# Side-chain replacements in a minibinder against a DUF11 domain-containing protein

The target is a DUF11 domain-containing protein from Sphingomonas.

Target sequence: MITRPMTAAVLVATAAAASAAAGPLQVSSSILVEARSAAADGTTRVTLVKPTKVTPGDKVIFVLAYRNSGAQPLANVVLDNPLPRQIAYRSANPGSPAPDVSVDGKTYGSLATLRVRSPDGSTRAASPNDVTSVRWRLASPLAAGSQGQFAFQAVLK

Starting binder sequence: MTIKELEEKLAKKKGEYDFDDFYTLVMMEQLKEYEKMIKEADPEDRKFLKTQYKKKMKQLFKQ

The two are predicted to dock like this:
């Protein structure tokens, strides 16, 4: 019998000075902000940059970059990203697959399917503010040497 | 430095946070949430989560 445990990838801290390889699956994360500048044609250009300072209320973009540095495909890759209390989830980043989300760390799904249970047994629909963790699951094995990224939008509390 | 000490450092500069300090706090808070995930995980997932947690802690210590 072959038991196939869920392969979990943890958000690896990416300070300005460091990243670490965790076996063949390498995960790094960035926190970026929108920078607005005037373009030569008079329009506003928006780019994503690494900030030097951040302020509560700022919109931030979490980017998780992943790579298989090994010689074999990796099956059942799951990227779990628990949200620290300083971060409020908002949405998938445009261009990224939407994550499954959780409000209790146990059940993951689309936000529209989740409910928050009160101690008295009543429930209400979940909102983005209730999200405590996000998860991406790769649909197919991650080929040797391949890479990708996921992103979501959040607000700094 | 502890999470509490880092929070106090950031609170003294109300209005703007140094990004490196903020990022360190976020990462340390994520480790605490990861500990909760491990405690609540099904037995079959717990071993993988503990392995990933240990790797993340190693990376933070080496900074």
């Amino acid at each position: 019998m072959i038991t196939r445990p869920m392969t979990a990838a943890v958000l690896v801290a990416t300070a300005a000075a460091a990243s670490a390889a965790a076996g063949p699956l390498q995960v790094s994360s960035s926190i970026l902000v929108e920078a607005r500048s005037a373009a030569a044609d008079g329009t506003t250009r928006v780019t994503l940059v690494k900030p030097t300072k951040v302020t509560p209320g700022d919109k931030v973009i979490f980017v998780l970059a992943y790579r298989n540095s090994g010689a074999q495909p990796l099956a059942n890759v799951v990227l779990d990203n628990p949200l620290p209390r300083q971060i409020a989830y908002r949405s998938a980043n445009p261009g990224s697959p939407a994550p499954d989300v959780s409000v209790d760390g146990k059940t993951y799904g689309s936000l529209a399917t989740l409910r928050v249970r009160s101690p008295d047994g009543s429930t209400r629909a979940a909102s983005p503010n209730d999200v405590t963790s996000v998860r991406w699951r790769l649909a197919s094995p991650l080929a040797a040497g391949s890479q990708g990224q996921f992103a979501f939008q959040a607000v700094l509390k | 430095m502890t999470i509490k000490e880092l929070e106090e450092k950031l609170a003294k500069k109300k209005g703007e946070y140094d990004f490196d300090d903020f990022y360190t706090l976020v990462m340390m808070e994520q480790l605490k949430e990861y500990e909760k995930m491990i405690k609540e995980a099904d037995p079959e997932d717990r071993k993988f989560l503990k392995t990933q947690y240990k790797k993340k802690m190693k990376q933070l210590f080496k900074q």

All structures and binding effects described here are predicted by computation, and none is measured in the laboratory.

(1) Introduced into the starting design, the initial parent sequence, p.Val26Ile/p.Gln59Glu leaves predicted binding about the same. The replacements enlarge a hydrophobic side chain in helix 2 and add a negative charge to helix 3. Neither design is reliably placed on the target, so contacts offer no explanation, and the parent stands.

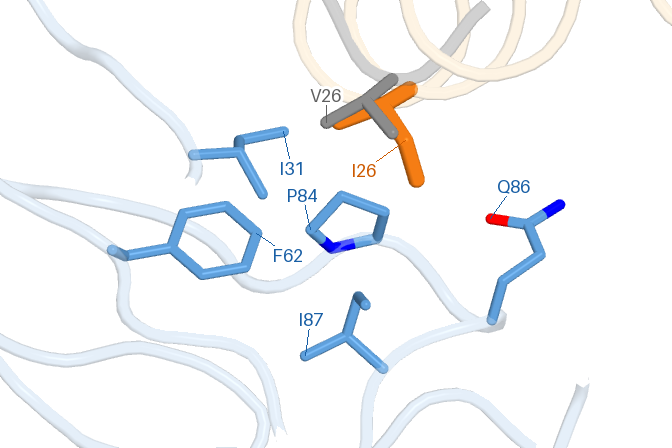
The p.Val26Ile site near target Ile31, Phe62 and Pro84, with the old side chain gray, the new one orange and target residues blue. Each close-up shows one of several predicted models, with close polar atoms joined by dashes; only those that persist from model to model count as bonds in the text.

(2) Under p.Tyr23Ala, computed affinity hardly moves, and the parent is kept. Helix 2 loses an aromatic ring, but with the binding mode uncertain before and after, this says little about the ring's value in a formed interface.

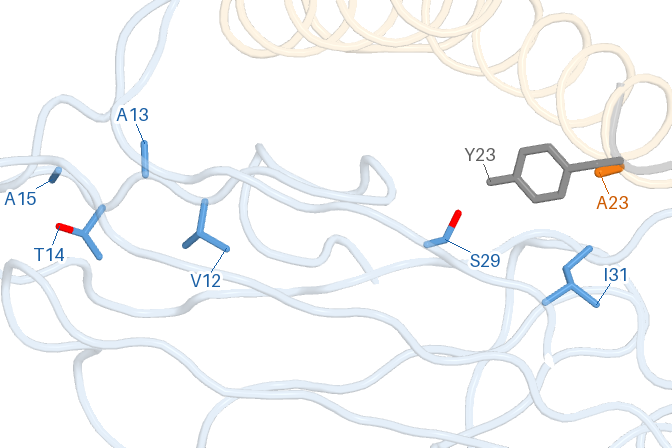
The p.Tyr23Ala site with target Val12, Ser29 and Ile31.

(3) Carrying p.Met27Phe, the variant is predicted to bind more weakly than the parent sequence and is discarded. A rigid ring replaces a flexible chain in helix 2, but neither design docks convincingly enough to reveal the cause.

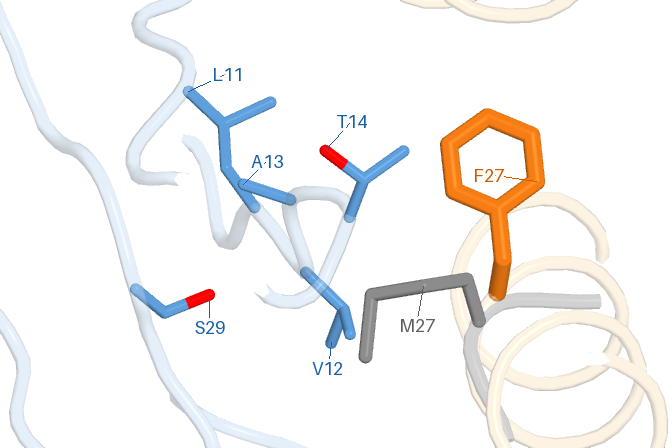
The p.Met27Phe site with target Leu11, Val12 and Ser29.

(4) Placed in the parent sequence, p.Tyr34Trp makes little difference to modelled binding and is not retained. The binder's position on the target remains unresolved with the larger ring in helix 2.

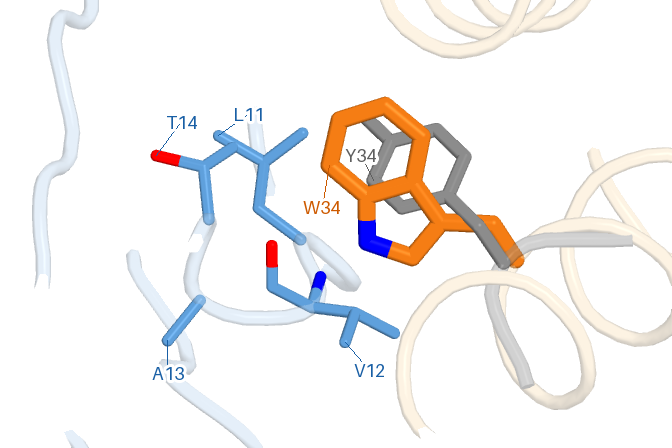
The p.Tyr34Trp site with target Leu11 to Thr14, the old binder superposed on the new pose.

(5) Under p.Gln52Met, predicted affinity rises sharply, and the variant becomes the parent sequence. The binder now adopts a defined position, with Met52 of helix 3 resting against target Ala22 and Val27. This nonpolar patch probably accepts a thioether more readily than a polar amide, which is costly to bury without hydrogen-bond partners.

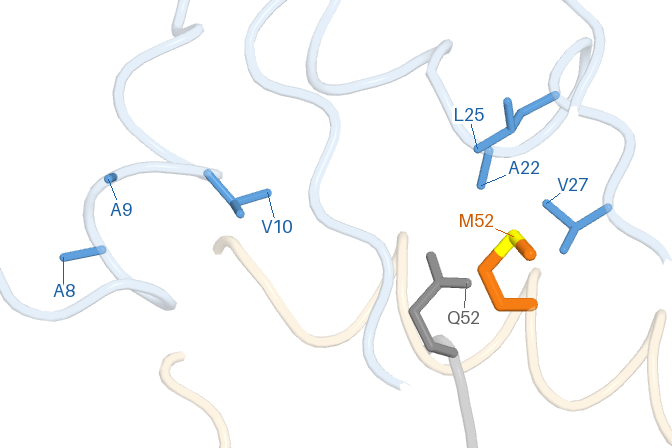
The p.Gln52Met site with target Ala22, Leu25 and Val27.

(6) With p.Lys55Arg, the variant is expected to be a weaker binder than its parent and is set aside. Both helix 3 residues hydrogen-bond to the backbone of target Ala22, Gly23 and Leu25, so local contacts do not explain the decline. Farther away, binder Gln30 loses its packing against target Pro82.

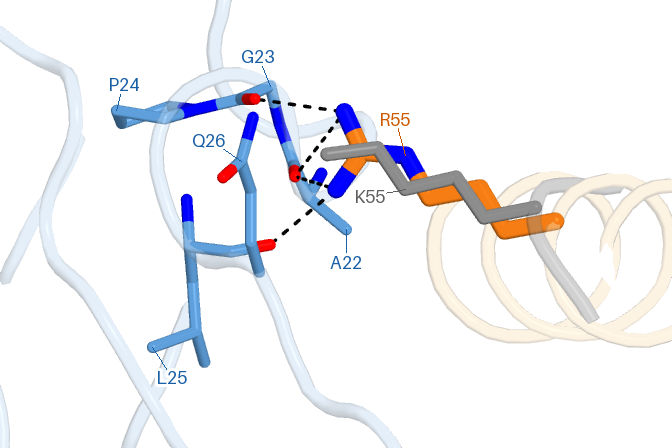
The p.Lys55Arg site with target Ala22, Gly23 and Leu25.

(7) Swapped into the parent sequence, p.Tyr17Leu scarcely alters predicted binding and is not adopted. This loop residue keeps its main-chain hydrogen bond to target Val54 but gives up packing against Val54, Pro56 and Leu156. Either the ring is dispensable, or new contacts from binder Gln59 to target Ser28 and Ser29 compensate.

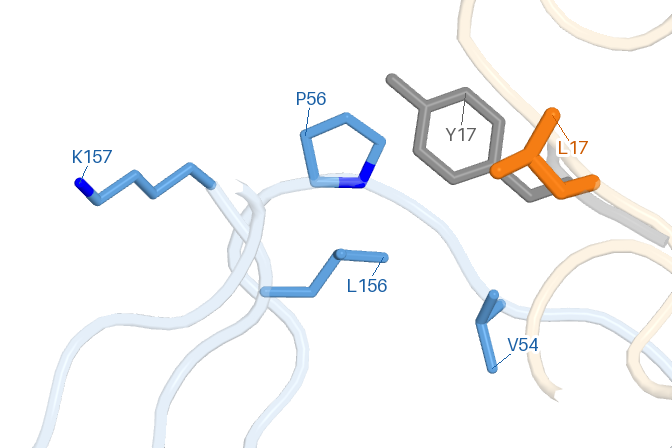
The p.Tyr17Leu site with target Val54, Pro56 and Leu156.

(8) Under p.Met37Phe, computed affinity falls steeply, so methionine stays. Met37 in helix 2 lies against target Asp80 and Pro82, whereas the variant has no dependable placement at all. The site may need a flexible chain that can adapt to the strand's surface.

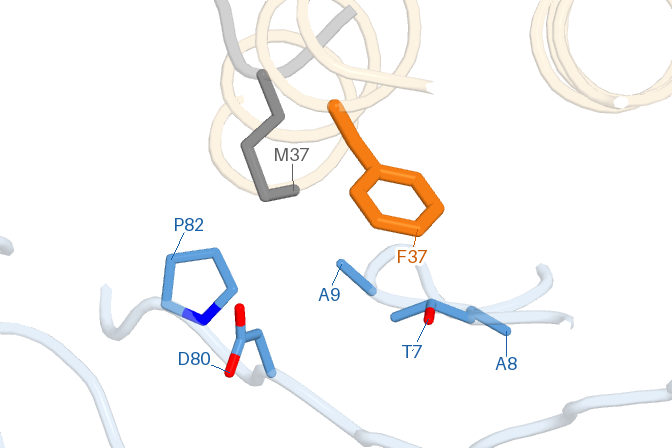
The p.Met37Phe site with target Asp80 and Pro82.

(9) Bearing p.Tyr17Asp/p.Leu25Ile, the variant is predicted to be weaker than the parent sequence and is dropped. Binder Asp17 touches target Lys53 but loses the tyrosine's packing and main-chain bond to target Val54, while binder Gly15 loses its bond to target Thr55. In helix 2, Ile25 only grazes target Gln86, where leucine packs. Disrupted loop pairing is a plausible cause, although the replacements are not separated.

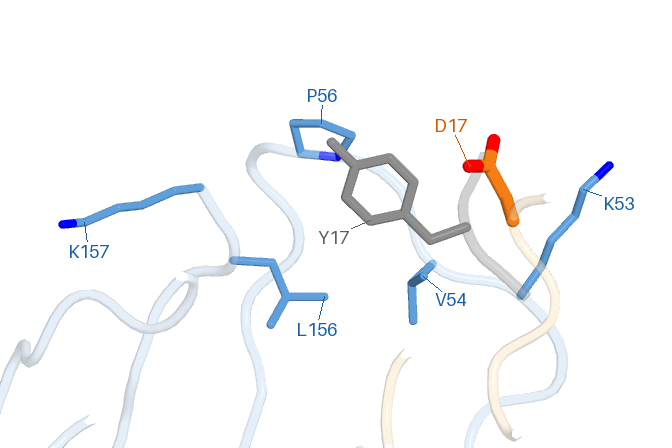
The p.Tyr17Asp site with target Lys53, Val54 and Pro56.

(10) Introduced into the parent sequence, p.Tyr34Phe impairs modelled binding and is rejected. Without its hydroxyl, this helix 2 ring leaves target Pro82 and merely brushes Leu11. Binder Gln30 and Met37 also lose packing against target Pro82 and Asp80, respectively, suggesting that the hydroxyl helps seat the helix.

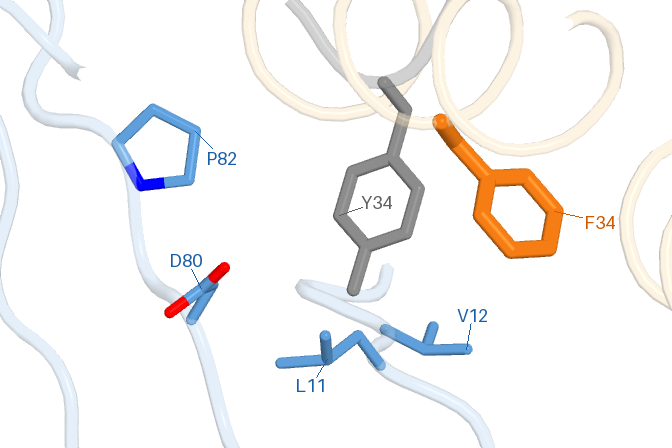
The p.Tyr34Phe site with target Leu11, Asp80 and Pro82.

(11) Under p.Phe22Ile/p.Asp45Leu, predicted affinity drops greatly, and the parent is retained. The variant no longer docks reliably. In the parent, Phe22 of helix 2 covers target Val54 and Leu156, while Asp45 of helix 3 hardly reaches target Thr7. Lost aromatic packing seems the likelier cause, but neither replacement is tested alone.

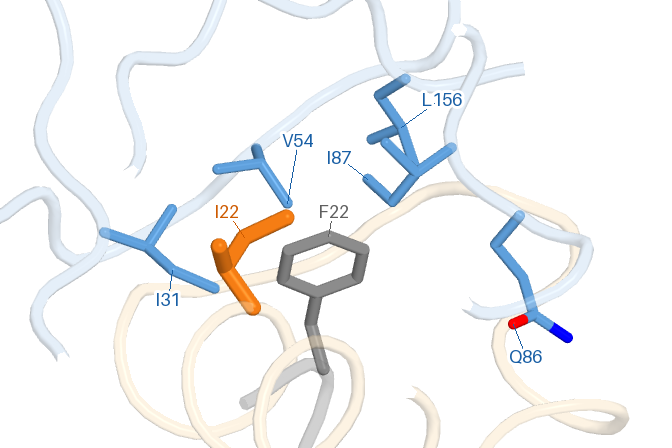
The p.Phe22Ile site with target Val54 and Leu156, the variant superposed on the earlier design's pose.

(12) Carrying p.Met52Gln/p.Gln59Glu, the variant is computed to bind less well than its parent and is not kept. Binder residue 52 exchanges packing against target Ala22 and Val27 for marginal contact with Leu25. Binder residue 59 loses its hydrogen bond to the target Val27 backbone. The result agrees with variant 5, though glutamate, which cannot donate that bond, may contribute.

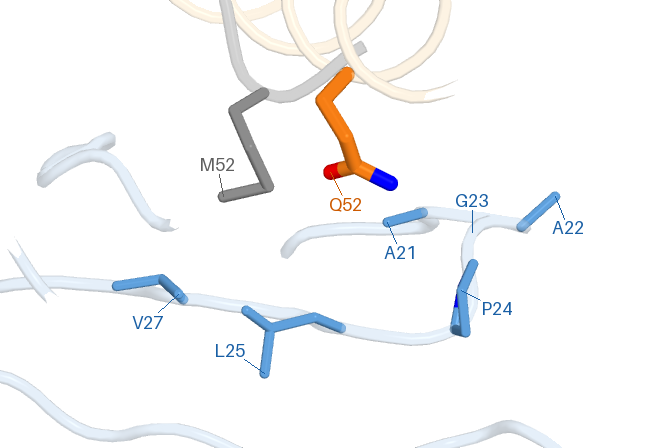
The p.Met52Gln site with target Ala22, Leu25 and Val27.

(13) Placed in the parent sequence, p.Phe19Tyr/p.Lys55Asn strengthens predicted binding, and both replacements are carried forward. Tyr19 in helix 2 preserves packing against target Ile31, Lys50, Pro51 and Thr52 and the main-chain bond to Thr52, adding a hydrogen bond to the Ile31 backbone. Binder Asn55 keeps the bond to target Leu25, trades those to Ala22 and Gly23 for one to Val27, and lies against Gln26 and Val27. Binder Tyr34 also gains contact with target Asp80, and binder Phe48 with target Asn76 and Val77. Either new bond to the target backbone could underlie the gain.

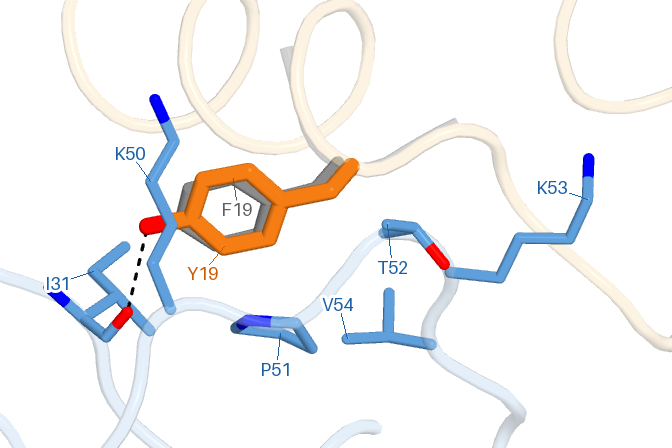
The p.Phe19Tyr site with target Ile31, Lys50, Pro51 and Thr52.

(14) Under p.Phe48Asn, modelled affinity holds roughly level, and the parent is unchanged. Phe48 in helix 3 spans target Leu25, Asn76, Val77 and Val78, whereas asparagine just reaches Val78. A new salt bridge between binder Asp45 and target Arg135 may offset the lost packing.

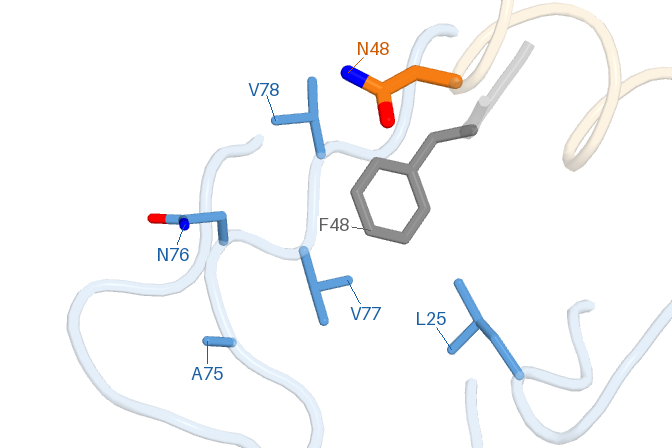
The p.Phe48Asn site with target Leu25 and Asn76 to Val78.

(15) With p.Asn55Ser, the variant is predicted to bind much like the parent sequence, which is kept. Serine maintains the packing and backbone hydrogen bond at target Val27 but releases Leu25 and Gln26. A small polar side chain appears sufficient here, although contacts also shift elsewhere.

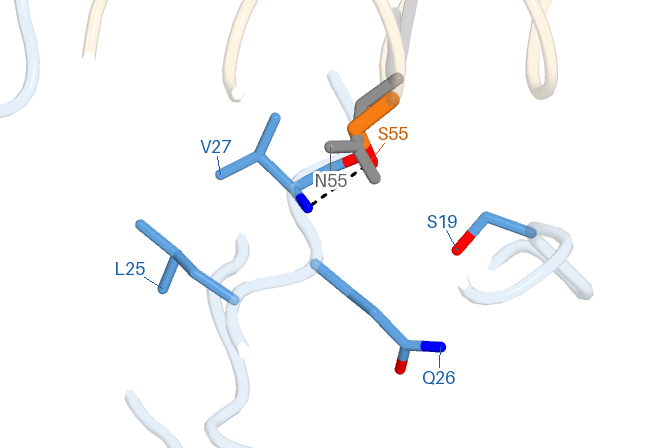
The p.Asn55Ser site with target Leu25, Gln26 and Val27.

(16) Swapped into the parent sequence, p.Met27His/p.Phe48Val weakens computed binding and is discarded. Binder His27 only skims target Ser29 and Ile31, where methionine packs against Ser29, and binder Val48 retains little of the phenylalanine's contact. Binder Tyr23 also loses its hydrogen bond to target Ser29. Since position 48 tolerates asparagine, losing Met27 may matter more, though valine could carry its own penalty.

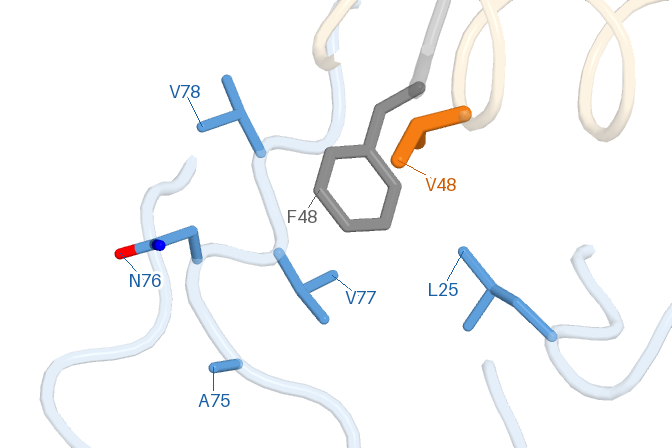
The p.Phe48Val site with target Leu25 and Val78.

(17) Under p.Leu10Ala/p.Tyr17Phe, predicted affinity moves upward, and the variant becomes the parent sequence. Position 10 in helix 1 has no persistent target contact in either form. Binder Phe17 keeps the main-chain bond to target Val54 and packing against Leu156, but no longer packs against Val54 or Pro56. Binder Glu7 and Glu29 gain contacts with target Gln86, and binder Lys13 no longer sits near the like-charged target Lys53. These shifts may outweigh the lost bonds from binder Gly15 and Asp20 to target Thr55 and Lys50, but neither replacement can be credited alone.

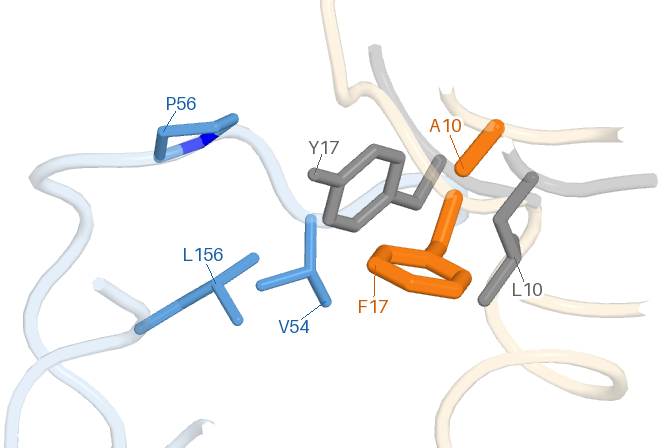
The p.Leu10Ala/p.Tyr17Phe sites with target Val54, Pro56 and Leu156.

(18) Carrying p.Phe22Tyr/p.Glu33Ile, the variant is expected to bind more weakly than its parent and is not adopted. Binder Tyr22 still contacts target Val54 and Leu156, but leaves Ile31 and Ile87 and hydrogen-bonds to the Gln86 backbone. Position 33 in helix 2 meets target Pro82 with either side chain. The hydroxyl may draw the ring away from its hydrophobic seat, although an effect of binder Ile33 cannot be excluded.

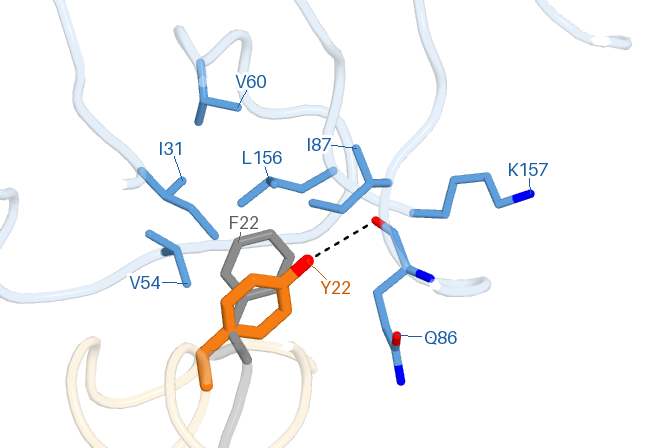
The p.Phe22Tyr site with target Ile31, Val54, Gln86, Ile87 and Leu156.

The best design overall is variant 17, which differs from the start by p.Leu10Ala/p.Tyr17Phe/p.Phe19Tyr/p.Gln52Met/p.Lys55Asn. It has a confidently modelled interface and far better predicted binding than the starting design.

Final binder sequence: MTIKELEEKAAKKKGEFDYDDFYTLVMMEQLKEYEKMIKEADPEDRKFLKTMYKNKMKQLFKQ

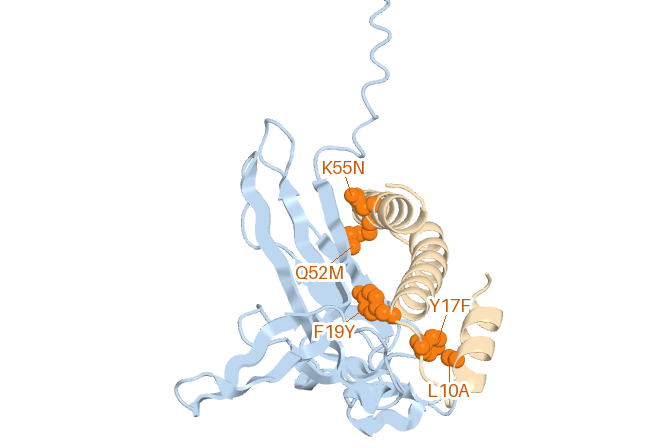
The whole final complex, with the target pale blue, the binder pale orange and side chains that differ from the start as orange spheres.

The predictions most clearly favor methionine at binder position 52, finally packed against target Val27 and Leu64, and flexible Met37 and hydroxyl-bearing Tyr34 against target Asp80 and Pro82. Paired replacements suggest that binder Phe22 suits the hydrophobic patch of target Ile31, Val54, Ile87 and Leu156. The favored binder also donates hydrogen bonds to the target backbone from Tyr19, Gln59 and a small polar residue at 55, and pairs its main chain with target Val54 at a hydrophobic residue 17. Binder position 48 can do without its ring.

On the binder, the predictions argue against glutamine at 52, phenylalanine at 27, 34 or 37, and arginine at 55. Less certainly, because each appears only in a pair, they disfavor aspartate at 17, isoleucine or tyrosine at 22, and histidine at 27.